A tryptophan marked this site on the target, a 4'-phosphopantetheinyl transferase superfamily protein from the Telluria group. It lay between a hydrophobic patch and a cluster of acidic side chains, with an arginine-rich stretch forming another part of the surface.

The target sequence: MSEGRAGCRDQTLLWLLDAGAISCAALDAYTAWLGEGERQRCARFVRAGRRRQFIAGRALLRLALGRLLDLAPRDIVLRERPGLAPALDTPAPEGVGFSISHSGPWVACAASTVSQLGLDIERIDAGRDLLALAEQALGPEDVAELRALAGQARVDAFHRMWCLHEARFKLGSASAADYVFAQPGLALALSASRPLTPAPPPLVVTLGELAAG

The starting 92-residue minibinder: MDLGLDLDDPEDVAEISELLAATAARFAAHTGARAERLRVRAQLATIRWRLLRARFNIGGSHPEAHRRLREFERRHRRLKRGFDRVDSQYPR

The two are predicted to dock like this:
């Protein structure tokens, strides 16, 4: 359904964009949406790619929350918290949750009016030391499963397991429901403090599309 | 939630260093109360997550980044070990 794809009536959104595709002019325009604390943090990033990810992520979050709360993106006020996710200072119903993730040029945002969220995305990379990372981060059953797999199956299973582990950690509380999504070249996982009905489909978007609509 | 730890980003390096120092200070000041121990435990878990994320992102291609990462990992391990020793003396 085309209208369900836009997410206007959904309580939870999951959006994904390629920050590398954003023009310099557009990026400058979205920098104007940032609050003072965000601009200060943005100015301290050394790498241009990191600044691009940051600006794109904060614009995407504002668009997502604006859609869910029926507010203009510029009316979404985010406050930086050292070492933590930003706080939403705009008045909102109880239960609003959100999470941002990036990997390479990809930036993703999940937002909900009914659940806290933890989101992770990862570019799939066969060159990572999969078993060494799994030994450090995952439980013995997961490690045993990975050892029993080989080739691409092992690579895909590892990235799924890693994304779920990261999403659960970012949620910060017990997960009531976990979701994994197929997306070419990426692993995507979403953990929620309440079951999502329905689970949000991941939608590839552009900031220009979302801002015009 | 933070977007992770980039060891080539001075802001990210400062944040993790500050979080380690703050966690050590909170642990040193704790009275044994369950809420205080839970807070220290949560901060240690956050630091662990960020360091694992950094290792995930570096891979094998940055010798200097790996050396810097190992230093933060050593600081975290020392603090975690000290905390676990004390925390094990209390009821869950």
């Amino acid at each position: 359904m085309s209208e369900g794809r836009a997410g206007c009536r959904d309580q939870t959104l999951l959006w994904l964009l390629d920050a590398g595709a954003i023009s310099c002019a557009a990026l400058d325009a979205y920098t104007a949406w940032l609050g003072e604390g965000e601009r200060q943090r943005c100015a301290r990033f050394v790498r241009a790619g990191r600044r691009r990810q940051f600006i794109a992520g904060r614009a995407l979050l504002r668009l997502a929350l604006g859609r869910l709360l029926d507010l203009a993106p510029r009316d979404i006020v985010l406050r930086e918290r050292p070492g933590l996710a930003p706080a939403l200072d705009t008045p909102a119903p109880e239960g609003v949750g959100f999470s941002i993730s990036h990997s390479g040029p990809w930036v993703a945002c999940a937002a909900s009016t009914v659940s806290q969220l933890g989101l992770d995305i990862e570019r799939i990379d066969a060159g990572r030391d999969l078993l060494a990372l799994a030994e450090q981060a995952l439980g013995p059953e997961d490690v045993a499963e990975l050892r029993a797999l080989a080739g691409q199956a092992r690579v895909d299973a590892f990235h799924r397991m890693w994304c779920l582990h990261e999403a659960r950690f970012k949620l910060g509380s017990a997960s009531a429901a976990d979701y994994v999504f197929a997306q070419p070249g990426l692993a995507l996982a979403l953990s929620a403090s309440r079951p999502l009905t329905p689970a949000p489909p991941p939608l590839v978007v552009t900031l220009g599309e979302l801002a015009a609509g | 939630m933070d977007l992770g730890l980039d060891l080539d980003d001075p802001e990210d390096v400062a944040e993790i260093s500050e979080l380690l120092a703050a966690t050590a200070a909170r642990f040193a000041a704790h009275t044994g109360a369950r809420a205080e121990r839970l807070r220290v435990r949560a901060q240690l878990a956050t630091i662990r997550w960020r360091l694992l994320r950094a290792r995930f992102n570096i891979g094998g291609s940055h010798p200097e980044a790996h050396r810097r990462l190992r230093e933060f990992e050593r600081r975290h391990r020392r603090l975690k070990r000290g905390f676990d020793r004390v925390d094990s003396q209390y009821p869950r």

All structures and binding effects here were computed, and would need testing at the bench. Each step was made on the parent sequence, the best design up to that point, and only improvements were carried forward.

The first step, D6->W, replaced a binder loop aspartate that formed a salt bridge with target R47. The variant showed parity with the parent sequence in predicted affinity. The binder shifted and the tryptophan found no lasting partner, so the bridge seemed dispensable in this background.

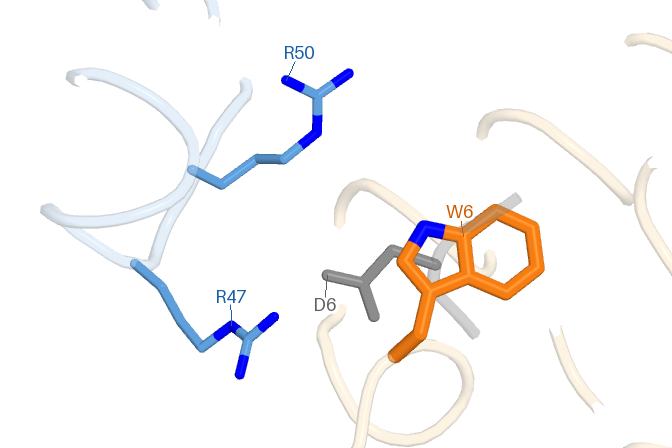
D6->W near target R47 and R50, with the old side chain gray, the new one orange and target residues blue. In every panel, a dashed line is a polar contact in that particular model; the text goes by what most predictions agree on, which may be fewer bonds.

D9->N removed the charge from a loop residue resting against target F45. Computed affinity stood level with the parent's. The asparagine only brushed target F45 and V46, suggesting the old contact had contributed little.

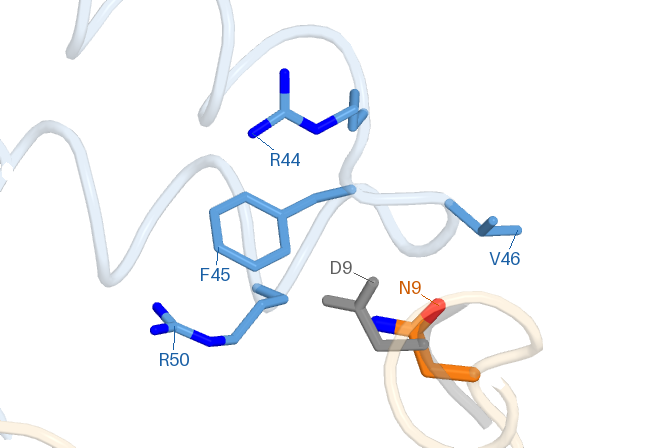
D9->N with target R44, F45, V46 and R50.

P10->Q changed a proline in the binder's first helix that lay against target V46. The modelled binder appeared to hold just as tightly. Glutamine kept that contact, which apparently did not require the ring.

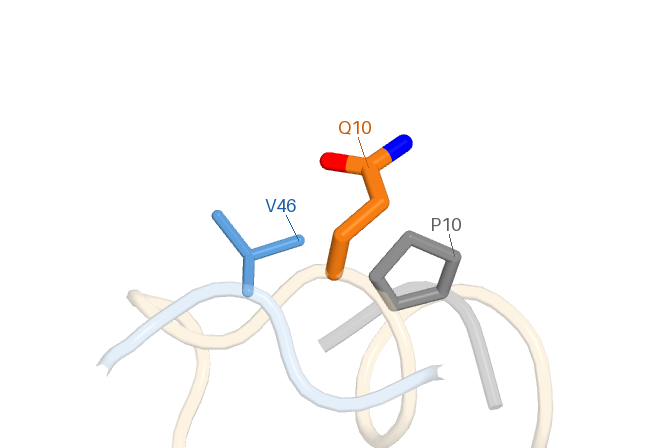
P10->Q beside target V46.

L3->H altered a loop leucine with no stable target contact. Predicted binding strength seemed unchanged. Histidine hydrogen-bonded to target R50 and leaned on H102, perhaps only repaying the cost of desolvating it.

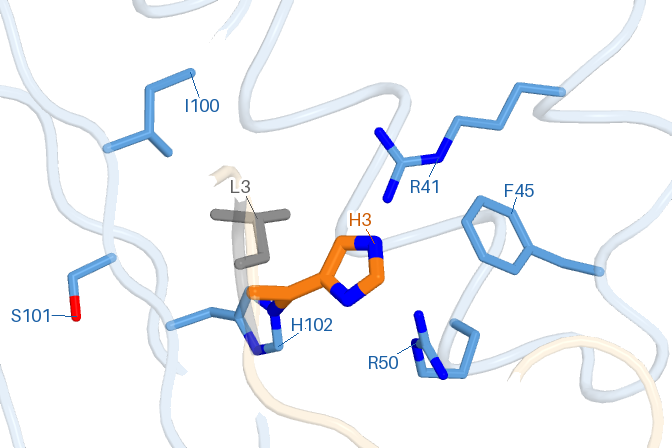
L3->H among target R41, F45, R50 and H102.

D8->I + E11->K + A45->V changed a free loop aspartate, a first-helix glutamate paired with target R44, and a second-helix alanine grazing target F169. The binder was predicted to end up binding about as before. Lysine put like charge beside R44, but the binder moved and its D9 hydrogen-bonded to the target R47 backbone, possibly compensating.

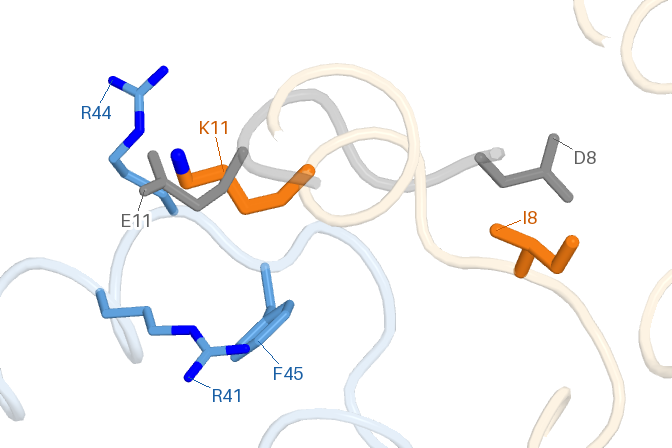
E11->K and D8->I with target R41, R44 and F45.

M1->W + D9->Y + L52->M replaced loop residues touching target A85 and F45, and a second-helix leucine against target Q136 and A137. Expected affinity matched the parent's. The tryptophan spread over target L84, A85 and K170, the tyrosine met target R50, and methionine kept leucine's partners. The broader terminal contact brought no evident net benefit.

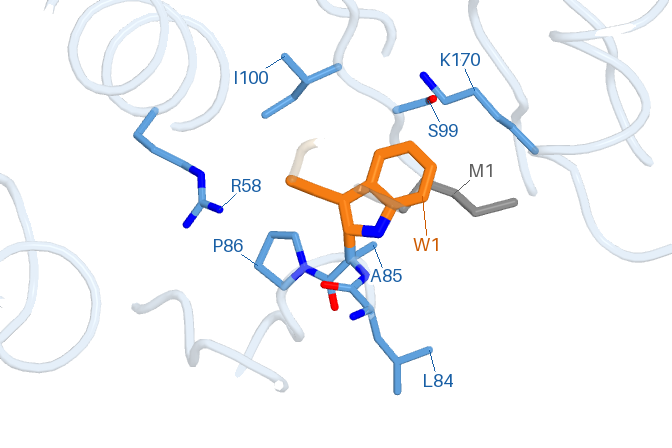
M1->W near target L84, A85 and K170, with the old binder overlaid on the new pose.

W49->Y shrank a second-helix ring that hydrogen-bonded to target E166 and lay against F169 and K170. Predicted affinity stood level with the parent's. Tyrosine hardly reached E166, and the contacts did not explain why that loss was tolerated.

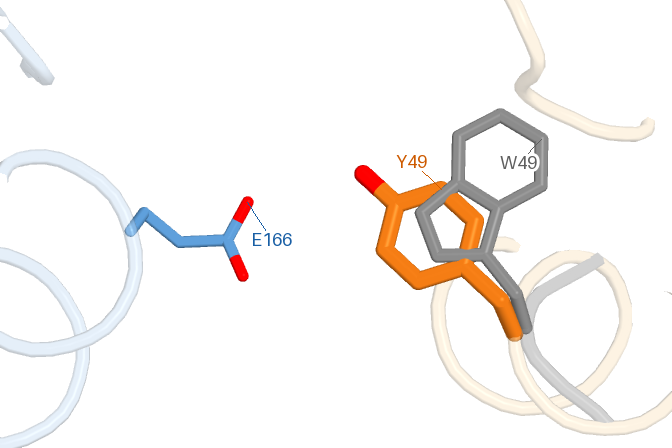
W49->Y beside target E166, with the old binder overlaid on the new pose.

D2->W + E15->S + R53->L changed two acids that skimmed target R41 and a second-helix arginine bridged to target D120 and E122. The modelled binder appeared to bind as tightly as before. Leucine gave up those bridges, but in a shifted pose binder D6 paired with target R50, which may have helped offset the loss.

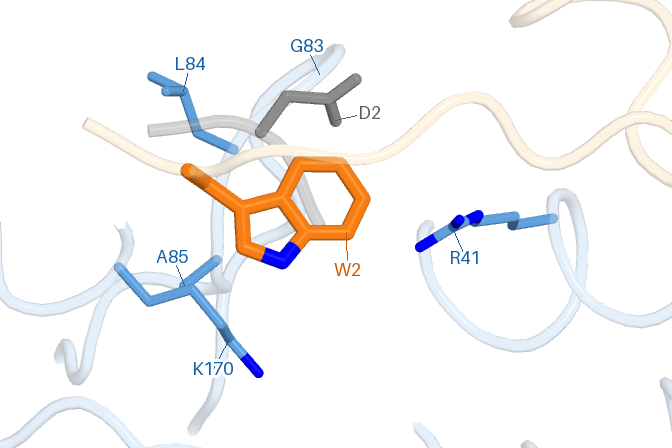
D2->W near target R41, L84 and K170, with the old binder overlaid on the new pose.

F56->W enlarged the second-helix ring seated among target E122, R128, L133, F158 and W162. Computed binding strength rose, and this became the parent sequence. The indole hydrogen-bonded to target E122 and reached H159, while the binder resettled, pairing its D6 and D9 with target R50 and R41. Either the ring or the new seating could have supplied the gain.

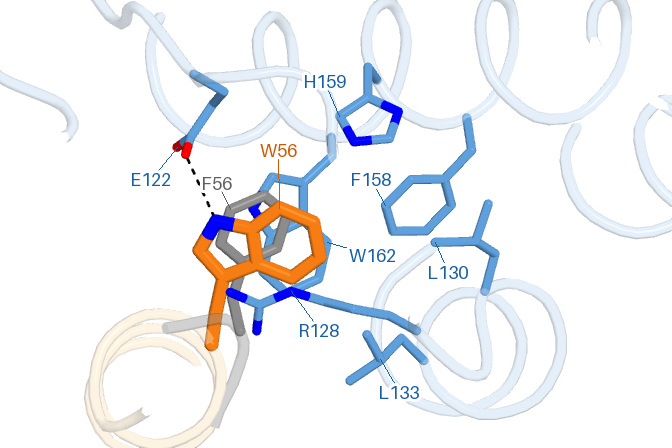
F56->W among target E122, R128, F158, H159 and W162.

R53->K + W56->L + H62->S replaced that tryptophan, the arginine now bridging target D120, E122 and E166, and a loop histidine without steady contacts. The binder ended up with far better predicted binding, and all three substitutions were kept. Lysine retained the bridges, leucine fitted against target F158 and W162, and serine stayed free. The binder shifted, bringing its M1 to target A85 and K170 and its D2 against target H102. Smaller side chains may have allowed that seating, though no single substitution could be credited.

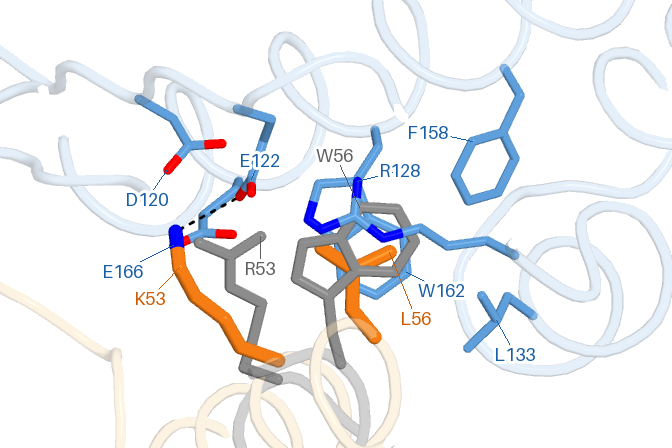
W56->L and R53->K with target D120, E122, F158, W162 and E166.

M1->L + D6->H + L56->F changed the methionine on target L84 and A85, the aspartate paired with target R47, and the leucine in the hydrophobic patch. The variant showed a large loss in predicted affinity. Phenylalanine kept leucine's partners, but the R47 bridge and A85 contact disappeared, and binder D2 left target H102. A loosened N-terminal loop was a plausible cause.

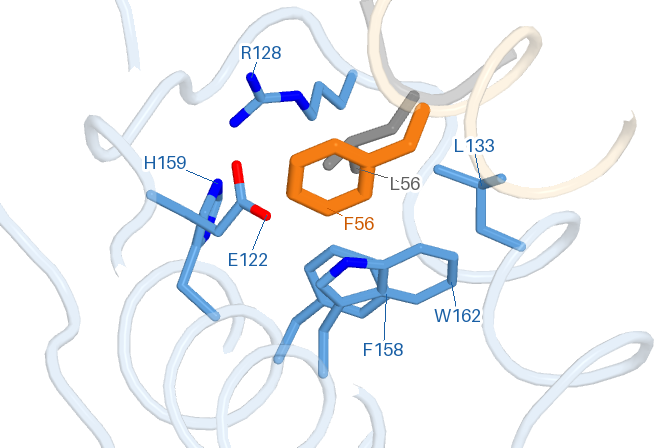
L56->F among target E122, R128, L133, F158 and W162.

L56->Y changed only the leucine against target E122, R128, F158 and W162. Computed affinity stood below the parent's, despite new hydrogen bonds to target H159 and the R123 backbone. Burying the hydroxyl may have cost more than they returned. Bulk alone was a poor explanation, since tryptophan had earlier beaten phenylalanine.

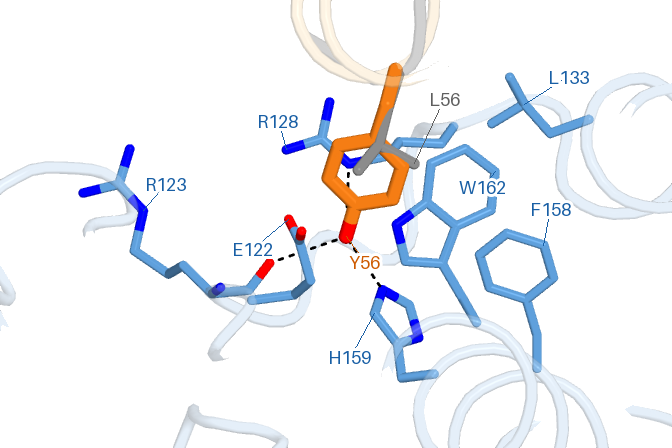
L56->Y with target R123, R128, F158, H159 and W162.

E11->G removed the first-helix side chain that bridged to target R44 and touched F45. The modelled binder appeared to bind more tightly and became the parent sequence. Glycine itself made little contact, but binder E18 took over R44, while binder D12 and E15 settled against target F45 and R41. Losing the side chain probably let its neighbours fit better.

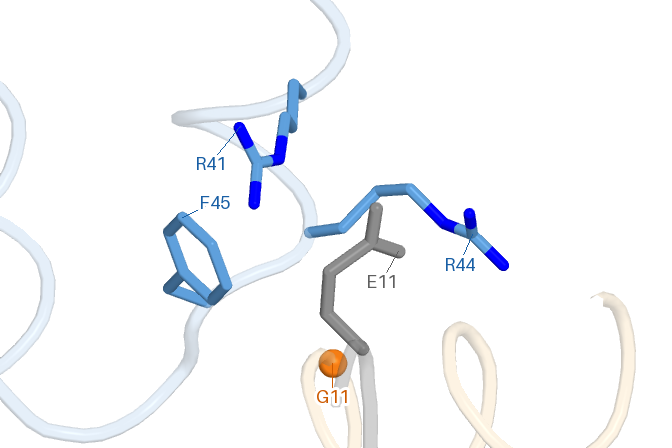
E11->G with target R41, R44 and F45.

M1->W + D9->F + W49->K replaced the methionine on target G83 to A85, the aspartate now hydrogen-bonded to the target V46 and R47 backbone, and the tryptophan against target W162, H165, E166 and F169. Predicted binding strength was far lower. The new tryptophan stayed engaged and lysine paired with E166, but the aspartate's hydrogen bonds and much of the packing at position 49 were gone. Either loss could have mattered.

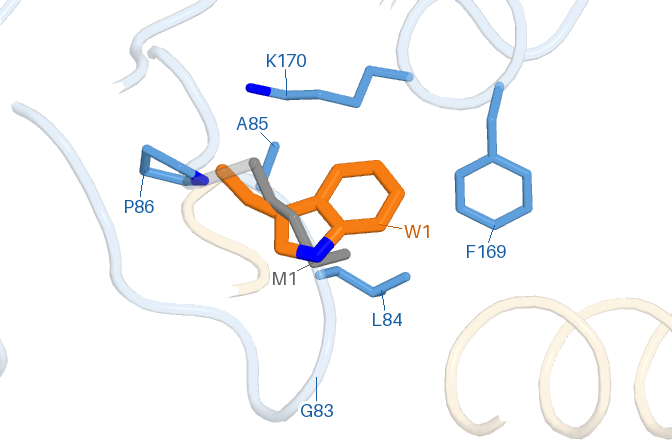
M1->W with target G83, L84, A85, F169 and K170.

R55->M exchanged a second-helix arginine lying against target L133. The binder was expected to bind about as well as before. Methionine kept that contact and added target Q136, suggesting that the aliphatic chain mattered more than the charge.

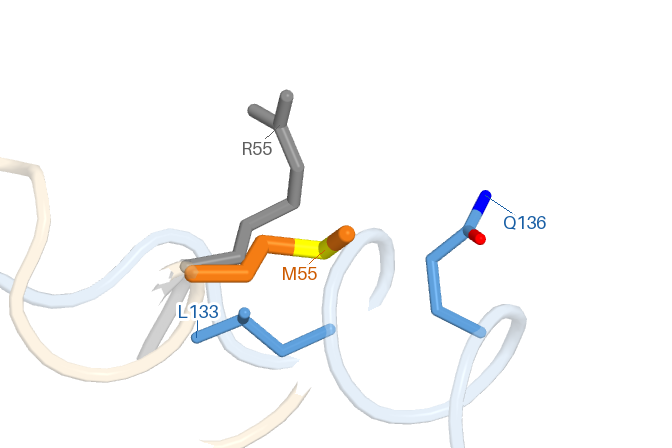
R55->M beside target L133 and Q136.

D6->Q neutralized the loop aspartate bridged to target R47. The variant showed a steep drop in computed affinity. Glutamine still touched R47, but binder D9 and D12 took over the pairing, the pose changed, and binder M1 left target G83 to A85. The bridge, dispensable in the starting design, now seemed to hold the loop in register.

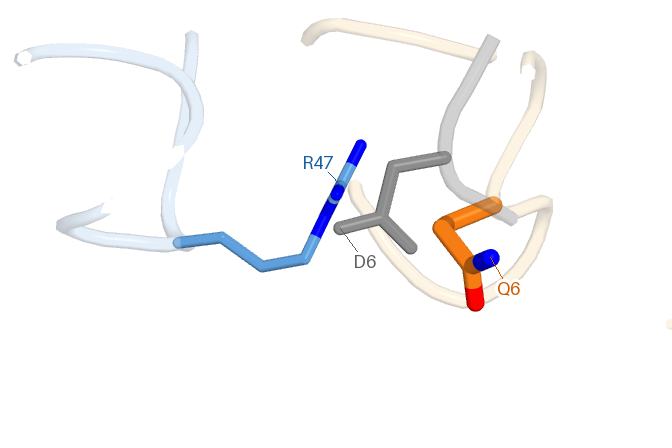
D6->Q beside target R47.

T46->M lengthened a second-helix threonine that just reached target G83 and F169. Predicted affinity stood far below the parent's. Methionine made only glancing contact with target E166, F169 and K170, and binder M1 again lost its seat as the pose moved. The longer side chain probably crowded the space that the N-terminus needed.

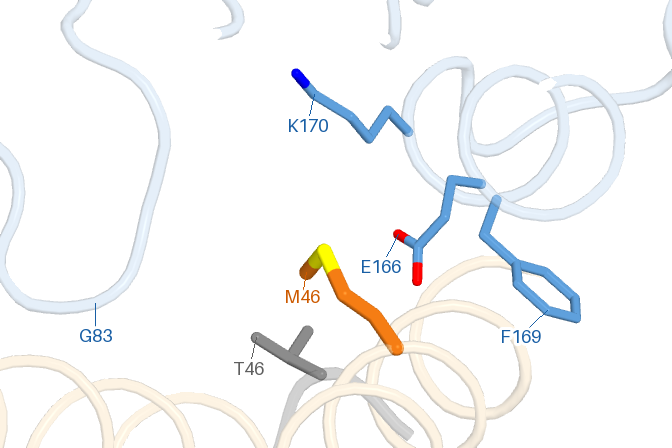
T46->M with target G83, E166, F169 and K170.

The best design overall carried E11->G + R53->K + F56->L + H62->S and was predicted to bind far better than the start: MDLGLDLDDPGDVAEISELLAATAARFAAHTGARAERLRVRAQLATIRWRLLKARLNIGGSSPEAHRRLREFERRHRRLKRGFDRVDSQYPR

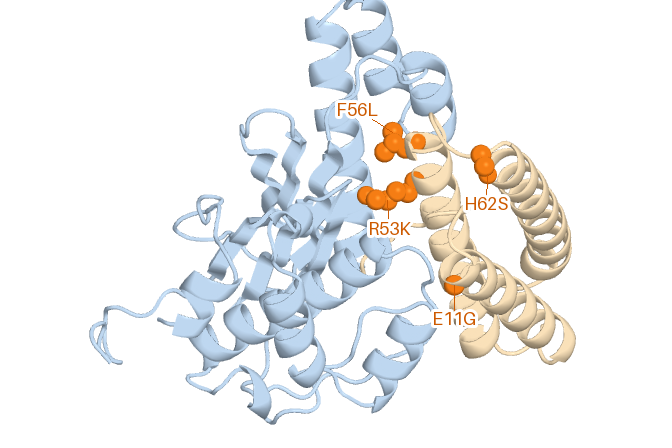
The final complex, with the target pale blue, the binder pale orange and side chains that differ from the start as orange spheres.

The predictions favored a second helix offering leucine at 56 to the patch around target F158 and W162, together with lysine at 53 for target D120, E122 and E166. Binder W49 and L52 covered the adjoining helical surface, while position 55 accepted either arginine or methionine. They also favored a well-seated N-terminal loop, with M1 on target G83 to A85, D2 at target H102, an aspartate at 6 for target R47, and D9 bonded to the nearby target backbone. On the first helix, glycine at 11 was preferred, with acids at 12, 15 and 18 facing target R50, R41 and R44.

Once the binder sat this way, the things to avoid were tyrosine at 56, a long side chain at 46, loss of the charge at 6, and combined substitutions that stripped contacts from the loop and position 49. Added contacts at a single residue were a poor guide to predicted affinity, which seemed to depend more on how the whole binder settled.